# Redesigning a nanobody against an Enterococcus DUF4649 protein

The target was a DUF4649 domain-containing protein from Enterococcus.

Target sequence: MLEIHYLKNGSKEIATVESPERFLASQYLEVPPFEDHYPVEEVFLDGKRITLRDRTISGLFNYLNTK

Starting nanobody, numbered sequentially along its chain: QVQLQESGGGLVQAGDSLRLSCAASGRTSSIKLMGWFRQAPGKEREFVAGIGRSSSSTHYADFVKGRFTISRDNVKNTVYLQMNSLKPEDTAVYYCAAYAGEIVRLNADSVDYWGQGTQVTVSS

Predicted structure:
Amino acid sequence: MLEIHYLKNGSKEIATVESPERFLASQYLEVPPFEDHYPVEEVFLDGKRITLRDRTISGLFNYLNTK
Amino acid sequence: QVQLQESGGGLVQAGDSLRLSCAASGRTSSIKLMGWFRQAPGKEREFVAGIGRSSSSTHYADFVKGRFTISRDNVKNTVYLQMNSLKPEDTAVYYCAAYAGEIVRLNADSVDYWGQGTQVTVSS
């Protein structure tokens, strides 16, 4: 269970995605649910906080898409 | 369906503390986030605090200023709001709220389930 705290046009939203794989797949859609530039405040994976170097949706994508 | 039951409201003096509880029952596995709103007479409901599935996923309105703390008991599906240093301005009906959507906006319009409300009255 992936929990993403991000800003959409300055407004805080919290998304729950069933898995990292579902998040990655969603970003390949013609209109992805999350734009790459949205700032990311926090991310939890299965309740564990993830630290991102690049605190954006694209930064999260790259983090989850390693290996 | 999800049912929410609040408790712990009452009449207190300024500077006192109260602890509100909200027990969730029914299809609780669908809940993504729980929280508290409040509504003072003549005003709209406003967000107070929220907590995700992780006890570390906490959110507070700016007016809380560290006076309130939200927590949860994952075994009992119960969320608590510890309210310290209460002020007359905190007088309101406090509503438990639950969000079941994949995208949560911390506003009343995104809330999927509401409790019945519990009155908190703070006298000077």

All structures and outcomes here are computational predictions, and none has been tested by experiment.

## CDR3 and its CDR1 neighbor

Round 1 paired E102V with R105E, and with both in place, the binder was predicted to bind far worse. Its Glu102 had made a backbone-to-backbone hydrogen bond with target Thr16, and its Arg105 a salt bridge with target Glu13. The variant could not be placed reliably. Repulsion between Glu105 and Glu13 is one possible cause, though either substitution could be responsible. The starting design remained the running best.

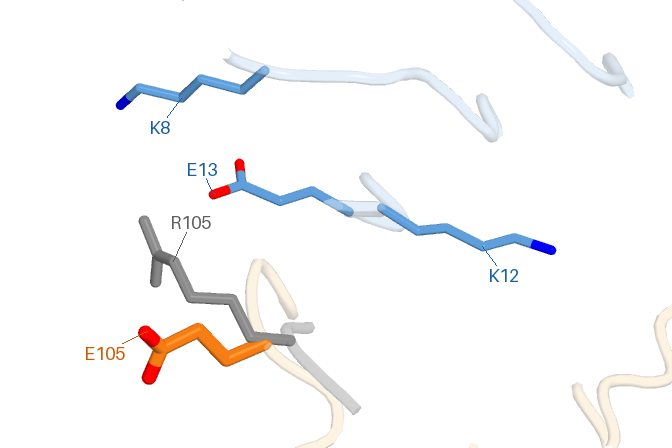
R105E overlaid on the earlier pose near target Lys8, Lys12 and Glu13, with the old side chain gray, the new one orange and target residues blue. Each close-up shows one of several predicted models, with close polar atoms joined by dashes; some don't hold up in repeat predictions, and the text doesn't count them.

Round 2 tried Y99F and N107T. All told, this variant was predicted to bind more strongly, and it became the running best. Neither CDR3 position touched the target steadily, before or after. However, binder Arg105 no longer sat near the like-charged target Lys8, so the pair may have eased repulsion indirectly.

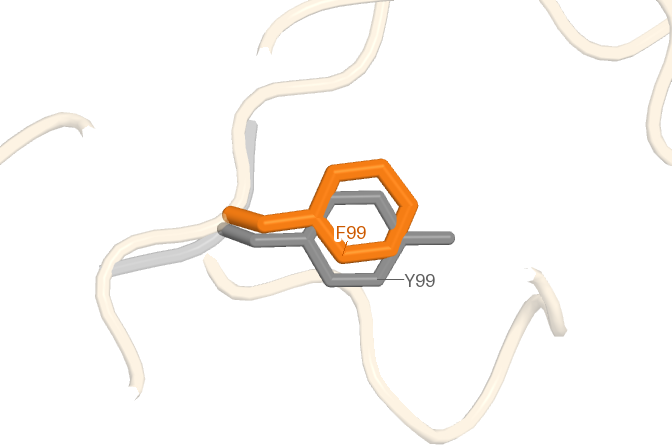
Y99F, with no target residue close enough to draw.

Round 3 introduced K32S and E102D; predicted affinity fell far below the running best, and both were dropped. In CDR1, Lys32 had rested against target Thr16, which the shorter serine only grazed. Asp102 kept the backbone bond to Thr16, so that bond alone appeared insufficient.

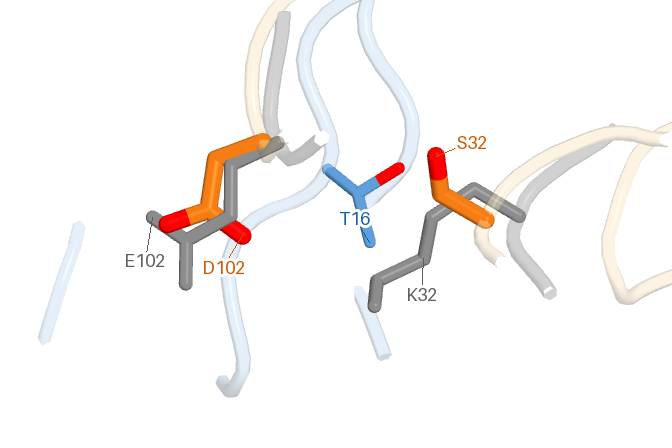
E102D and K32S beside target Thr16.

## CDR2 and CDR3 along the target's strands

The S54N and S57T substitutions of round 4 seemed to hurt predicted binding badly and were discarded. In CDR2, Ser54 had hydrogen-bonded to the backbone of target Gly47, while Ser57 bonded to target Glu3 and His5 and lay against Phe44. The binder adopted a different pose in which neither replacement made steady contact, perhaps because the larger side chains fitted poorly.

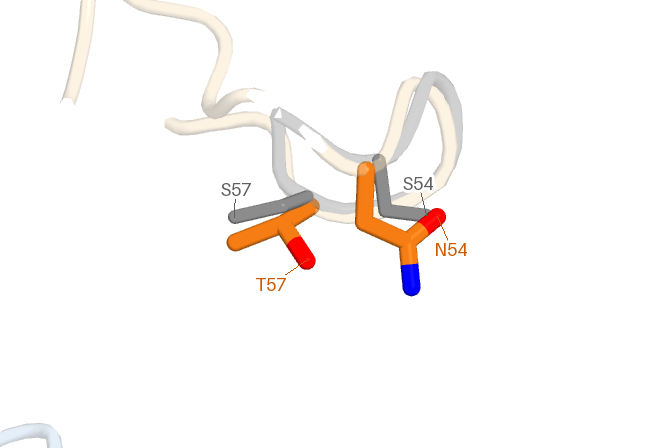
S57T and S54N, with the old binder overlaid on the new pose and no target residue near enough to show.

In round 5's E102Y variant, the modelled association was far weaker than in the running best, so Glu102 stayed. The glutamate had bonded to target Thr16 through its backbone. Tyrosine has the same backbone, yet no dependable pose emerged, suggesting that side-chain size or charge also mattered.

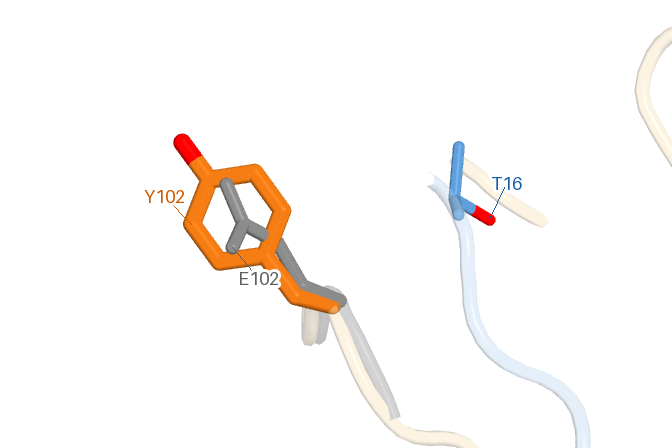
E102Y beside target Thr16.

With S56R in place for round 6, the binder was expected to bind far worse, and the substitution was rejected. Ser56 had sat against target Phe44, whereas the arginine variant had no convincing placement. A long, charged side chain may have been hard to accommodate beside that ring.

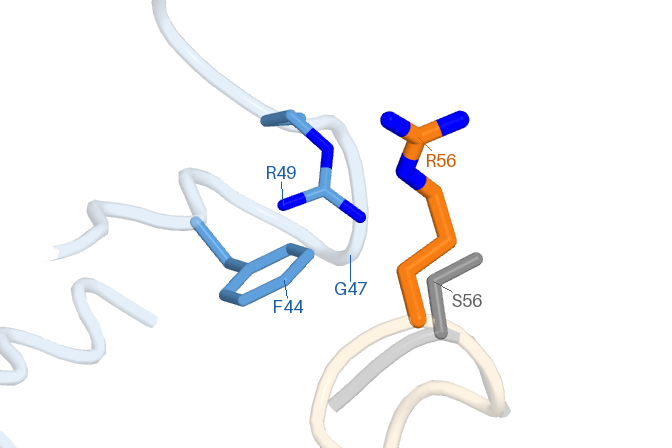
S56R overlaid on the earlier pose, with target Phe44, Gly47 and Arg49.

Round 7 combined S54M and R105Y. Overall, computed binding was much weaker, and neither was kept. Methionine lacks the hydroxyl that Ser54 offered near target Gly47, and tyrosine lacks the positive charge that Arg105 held against target Glu13. Either loss could have mattered, but the pose was too uncertain to interpret.

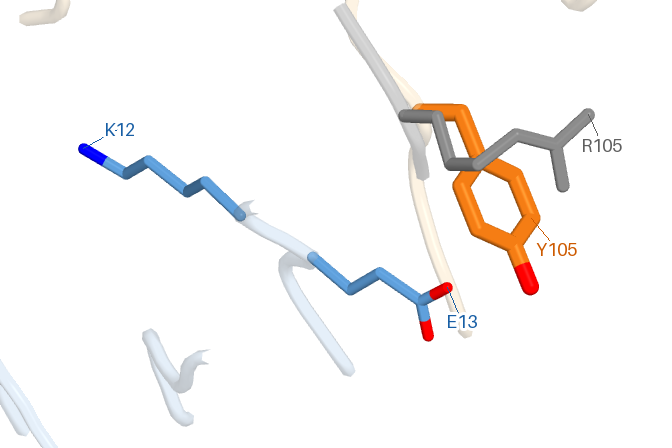
R105Y overlaid on the earlier pose, with target Lys12 and Glu13.

Round 8 put R53Y on the binder; predicted affinity increased, making this the running best. Arg53 had only brushed target Glu3, and Tyr53 made no steady contact. Nearby, binder Ser55 gained a hydrogen bond to Glu3 and contact with Phe44, while Ser54 lost its bond to Gly47, Ser56 its contact with Phe44, and Ser57 its bond to His5. The benefit may have come from rearranging CDR2.

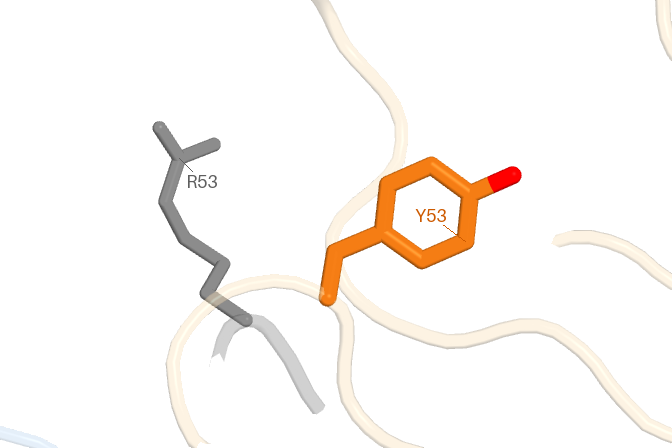
R53Y, with no target residue within drawing range.

In round 9, S55T with R105L appeared to do great harm to predicted binding, and the pair was set aside. Binder Ser55 had engaged target Glu3 and Phe44, and Arg105 had lain along Glu13. In a different pose, Thr55 met target Met1 and Leu105 met Phe34, hydrophobic contacts that apparently did not compensate.

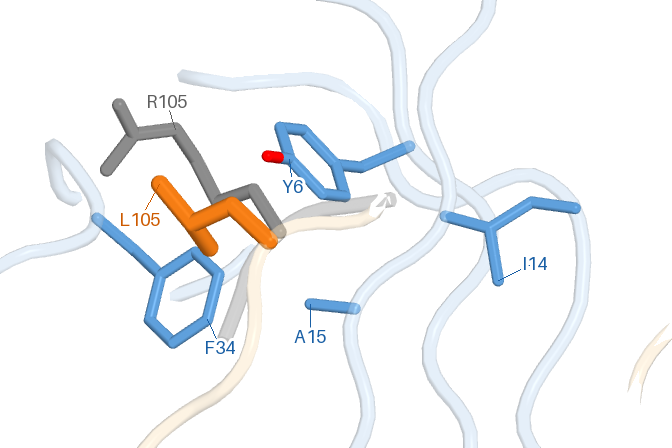
R105L with target Tyr6, Ile14, Ala15 and Phe34, the old binder overlaid on the new pose.

## CDR3 beside target Ile14 and Thr16

In round 10's V104I and L106E variant, the predicted interaction was far weaker than in the running best, which stood. Ile104 retained valine's backbone hydrogen bond with target Ile14 and added packing against it. Leu106 had lightly touched Ile14, and Glu106 skimmed both Ile14 and Lys12. A charge beside hydrophobic Ile14 may have been costly, though L106E was not tested alone.

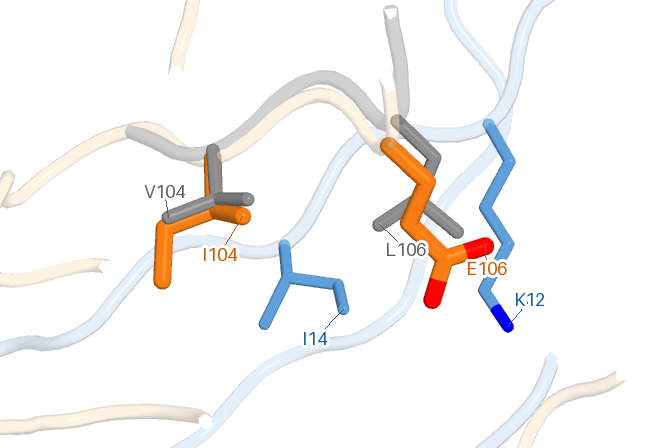
V104I and L106E with target Lys12 and Ile14.

With E102Y and I103L in round 11, the binder was modelled as binding far worse, and both were abandoned. Ile103 had nestled against target Glu13, Ala15 and Phe34, but in the shifted pose the differently branched leucine had no steady partner. Tyr102 lost the backbone bond and only grazed Thr16 and Val17. Binder His59 also lost its hydrogen bond to target Lys12, and Arg105 again approached Lys8.

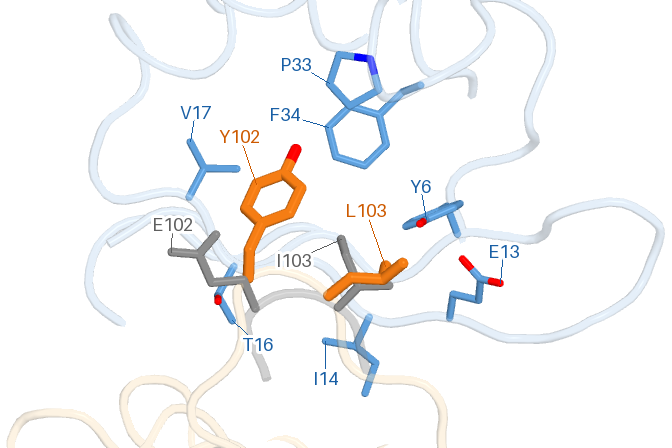
I103L and E102Y among target residues including Glu13, Thr16, Val17 and Phe34.

Round 12 tested E102G and I103Y. Taken together, they gave much weaker predicted binding and were not retained. No trustworthy pose replaced the contacts with target Glu13, Ala15, Thr16 and Phe34. Glycine may have loosened the loop, or tyrosine may have overfilled isoleucine's space.

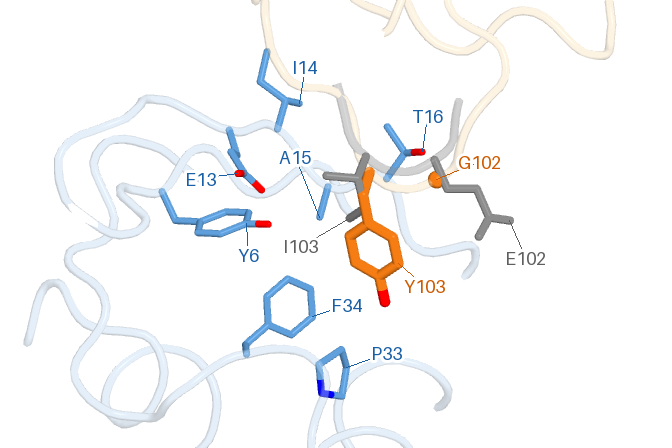
I103Y and E102G among target residues including Glu13, Ala15, Thr16 and Phe34.

## CDR2 facing target Glu3 and Phe44

Round 13 made S55G alone; computed affinity decreased relative to the running best, so serine stayed. Glycine gave up the hydrogen bond to target Glu3 and the contact with Phe44. Elsewhere, binder His59 gained contact with target His5, while Ile103 lost Ala15. Both the missing hydroxyl and the added flexibility could have contributed.

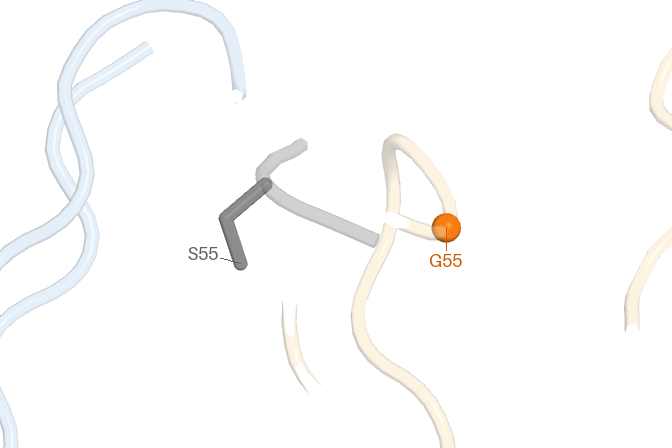
S55G, with the old binder overlaid on the new pose and no target residue close enough to draw.

Round 14's S55Q and V104I seemed to do little to predicted binding, and the running best was unchanged. Gln55 lost serine's contacts with target Glu3 and Phe44, while Ile104 kept the backbone bond to Ile14. Binder Ser54 now touched Phe44 and bonded to the Gly47 backbone, possibly making up for its neighbor.

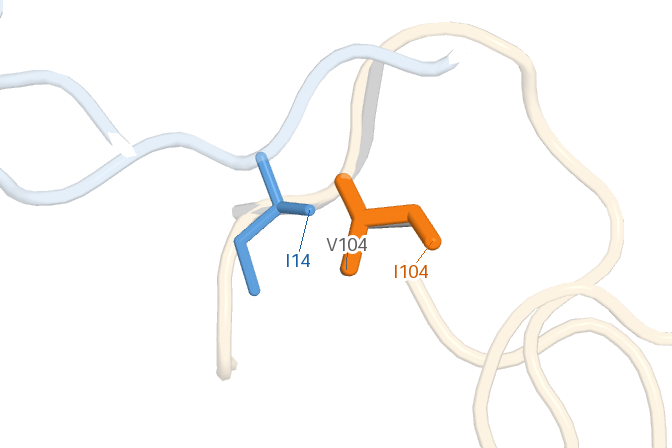
V104I beside target Ile14.

## CDR1 and CDR3 around target Thr16

In the K32P and E102G variant of round 15, the modelled grip was far weaker than in the running best, and the pair was dropped. Pro32 pressed more closely on target Thr16 than lysine had, and Gly102 preserved the backbone bond. Binder Leu33, Tyr53 and Ser54 gained contacts too, but Ser55 lost Glu3 and Phe44. New packing was evidently no guarantee of a better prediction.

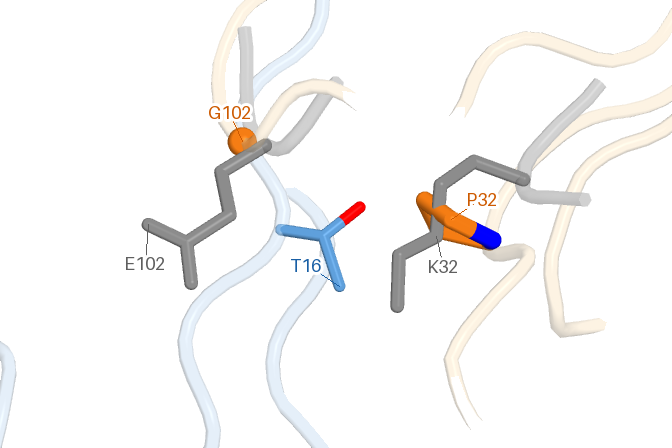
E102G and K32P around target Thr16.

With E102I alone in round 16, the binder was predicted to bind worse, so glutamate was retained. Both residues made the same backbone bond to target Thr16, and the contacts did not explain the decline.

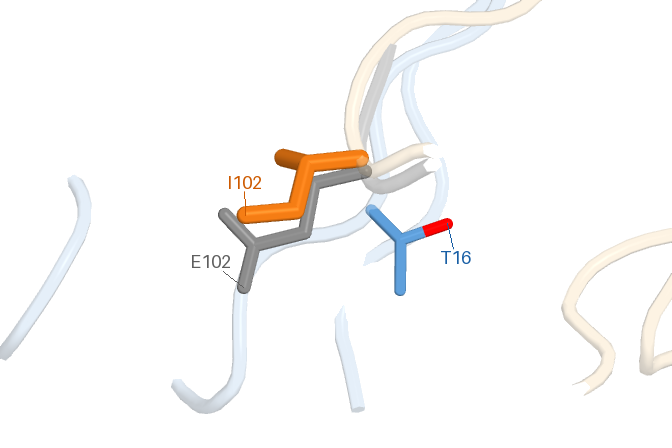
E102I beside target Thr16.

Round 17 brought K32R and V104S. All told, the variant was expected to bind far more weakly and was discarded. The pose shifted, and position 32 traded a glancing touch on target Thr16 for a salt bridge with Glu18. Ser104 lost valine's backbone bond to Ile14, perhaps because serine favors an extended strand less than valine or isoleucine does.

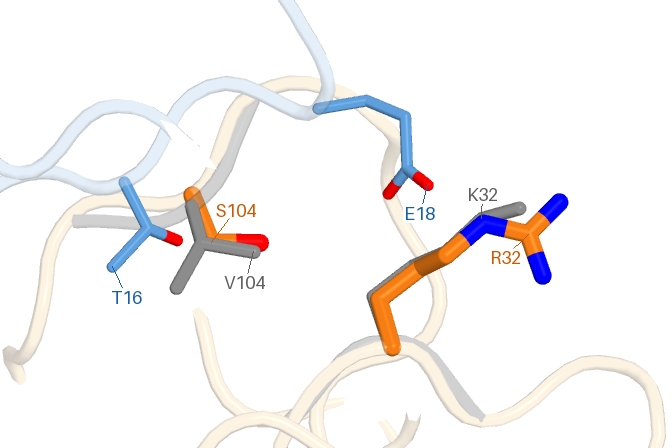
V104S and K32R with target Thr16 and Glu18, the old binder overlaid on the new pose.

## The CDR2 loop near target Glu3

Round 18 placed S57N on the binder; predicted affinity dropped sharply, and the running best stood. Like serine, Asn57 bonded to target Glu3 and touched Phe44, and it also leaned on Glu3. But the pose shifted, separating binder Ser55 from both residues and Ile103 from Ala15. Accommodating the larger side chain may have cost those contacts.

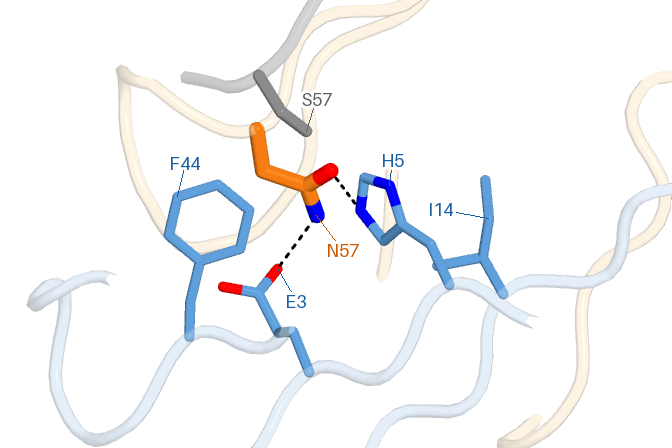
S57N with target Glu3, His5, Ile14 and Phe44.

In round 19, Y53W with S54Y seemed to help predicted binding, and both were kept. Trp53, like tyrosine before it, had no steady target contact. Tyr54 gave up the hydrogen bond that Ser54 by then made to target Glu3 and only brushed Gly47. These contacts did not account for the gain, and neither substitution can be credited alone.

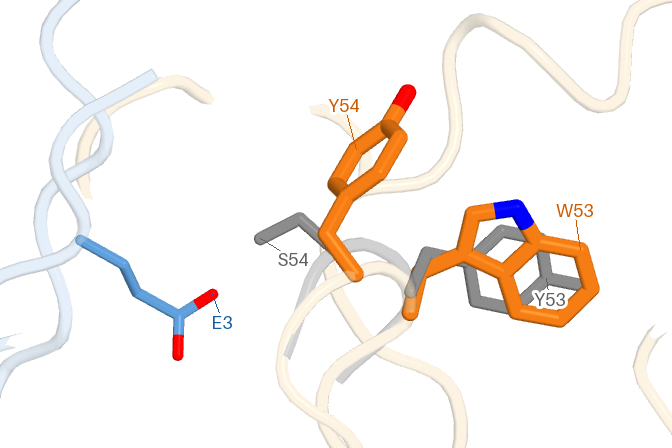
S54Y and Y53W with target Glu3.

## What this target wants from a binder

The round 19 design was the best overall, carrying R53W, S54Y, Y99F and N107T. It was predicted to bind far better than the starting nanobody, with moderate confidence in its interface.

Final sequence: QVQLQESGGGLVQAGDSLRLSCAASGRTSSIKLMGWFRQAPGKEREFVAGIGWYSSSTHYADFVKGRFTISRDNVKNTVYLQMNSLKPEDTAVYYCAAFAGEIVRLTADSVDYWGQGTQVTVSS

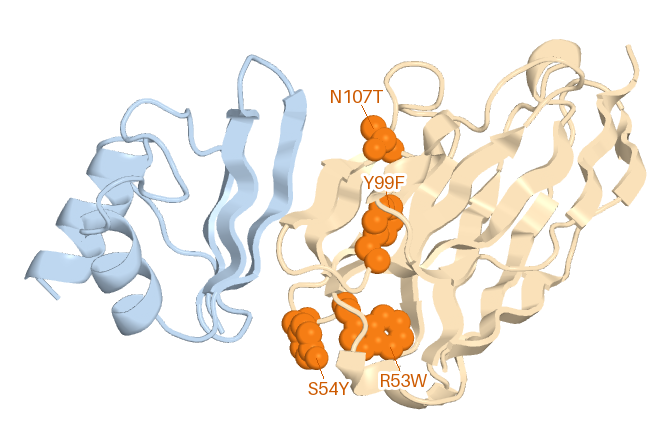
The final complex, with the target pale blue, the binder pale orange and side chains that differ from the start as orange spheres.

The predictions favored a CDR3 that paired backbones with the target, through binder Glu102 to Thr16 and Val104 to Ile14. Glutamate beat both tyrosine and isoleucine at 102, while 104 appeared to suit a branched, hydrophobic residue. The best design also kept hydrophobic Ile103 against target Glu13, Ala15 and Phe34, positive Arg105 against Glu13, and the long Lys32 against Thr16.

In CDR2, they favored small, polar side chains at 55 and 57 beside target Phe44, with Ser55 bonding to Glu3. Binder His59, never substituted, bonded to target Lys12 and rested on Ile14. Gains came at positions left with little or no direct contact: aromatics at 53 and 54, and Phe99 together with Thr107.

The predictions argued against arginine at 56, asparagine at 57 and glycine at 55, and against disturbing binder positions 102 to 106, although most of the evidence for that stretch came from paired substitutions.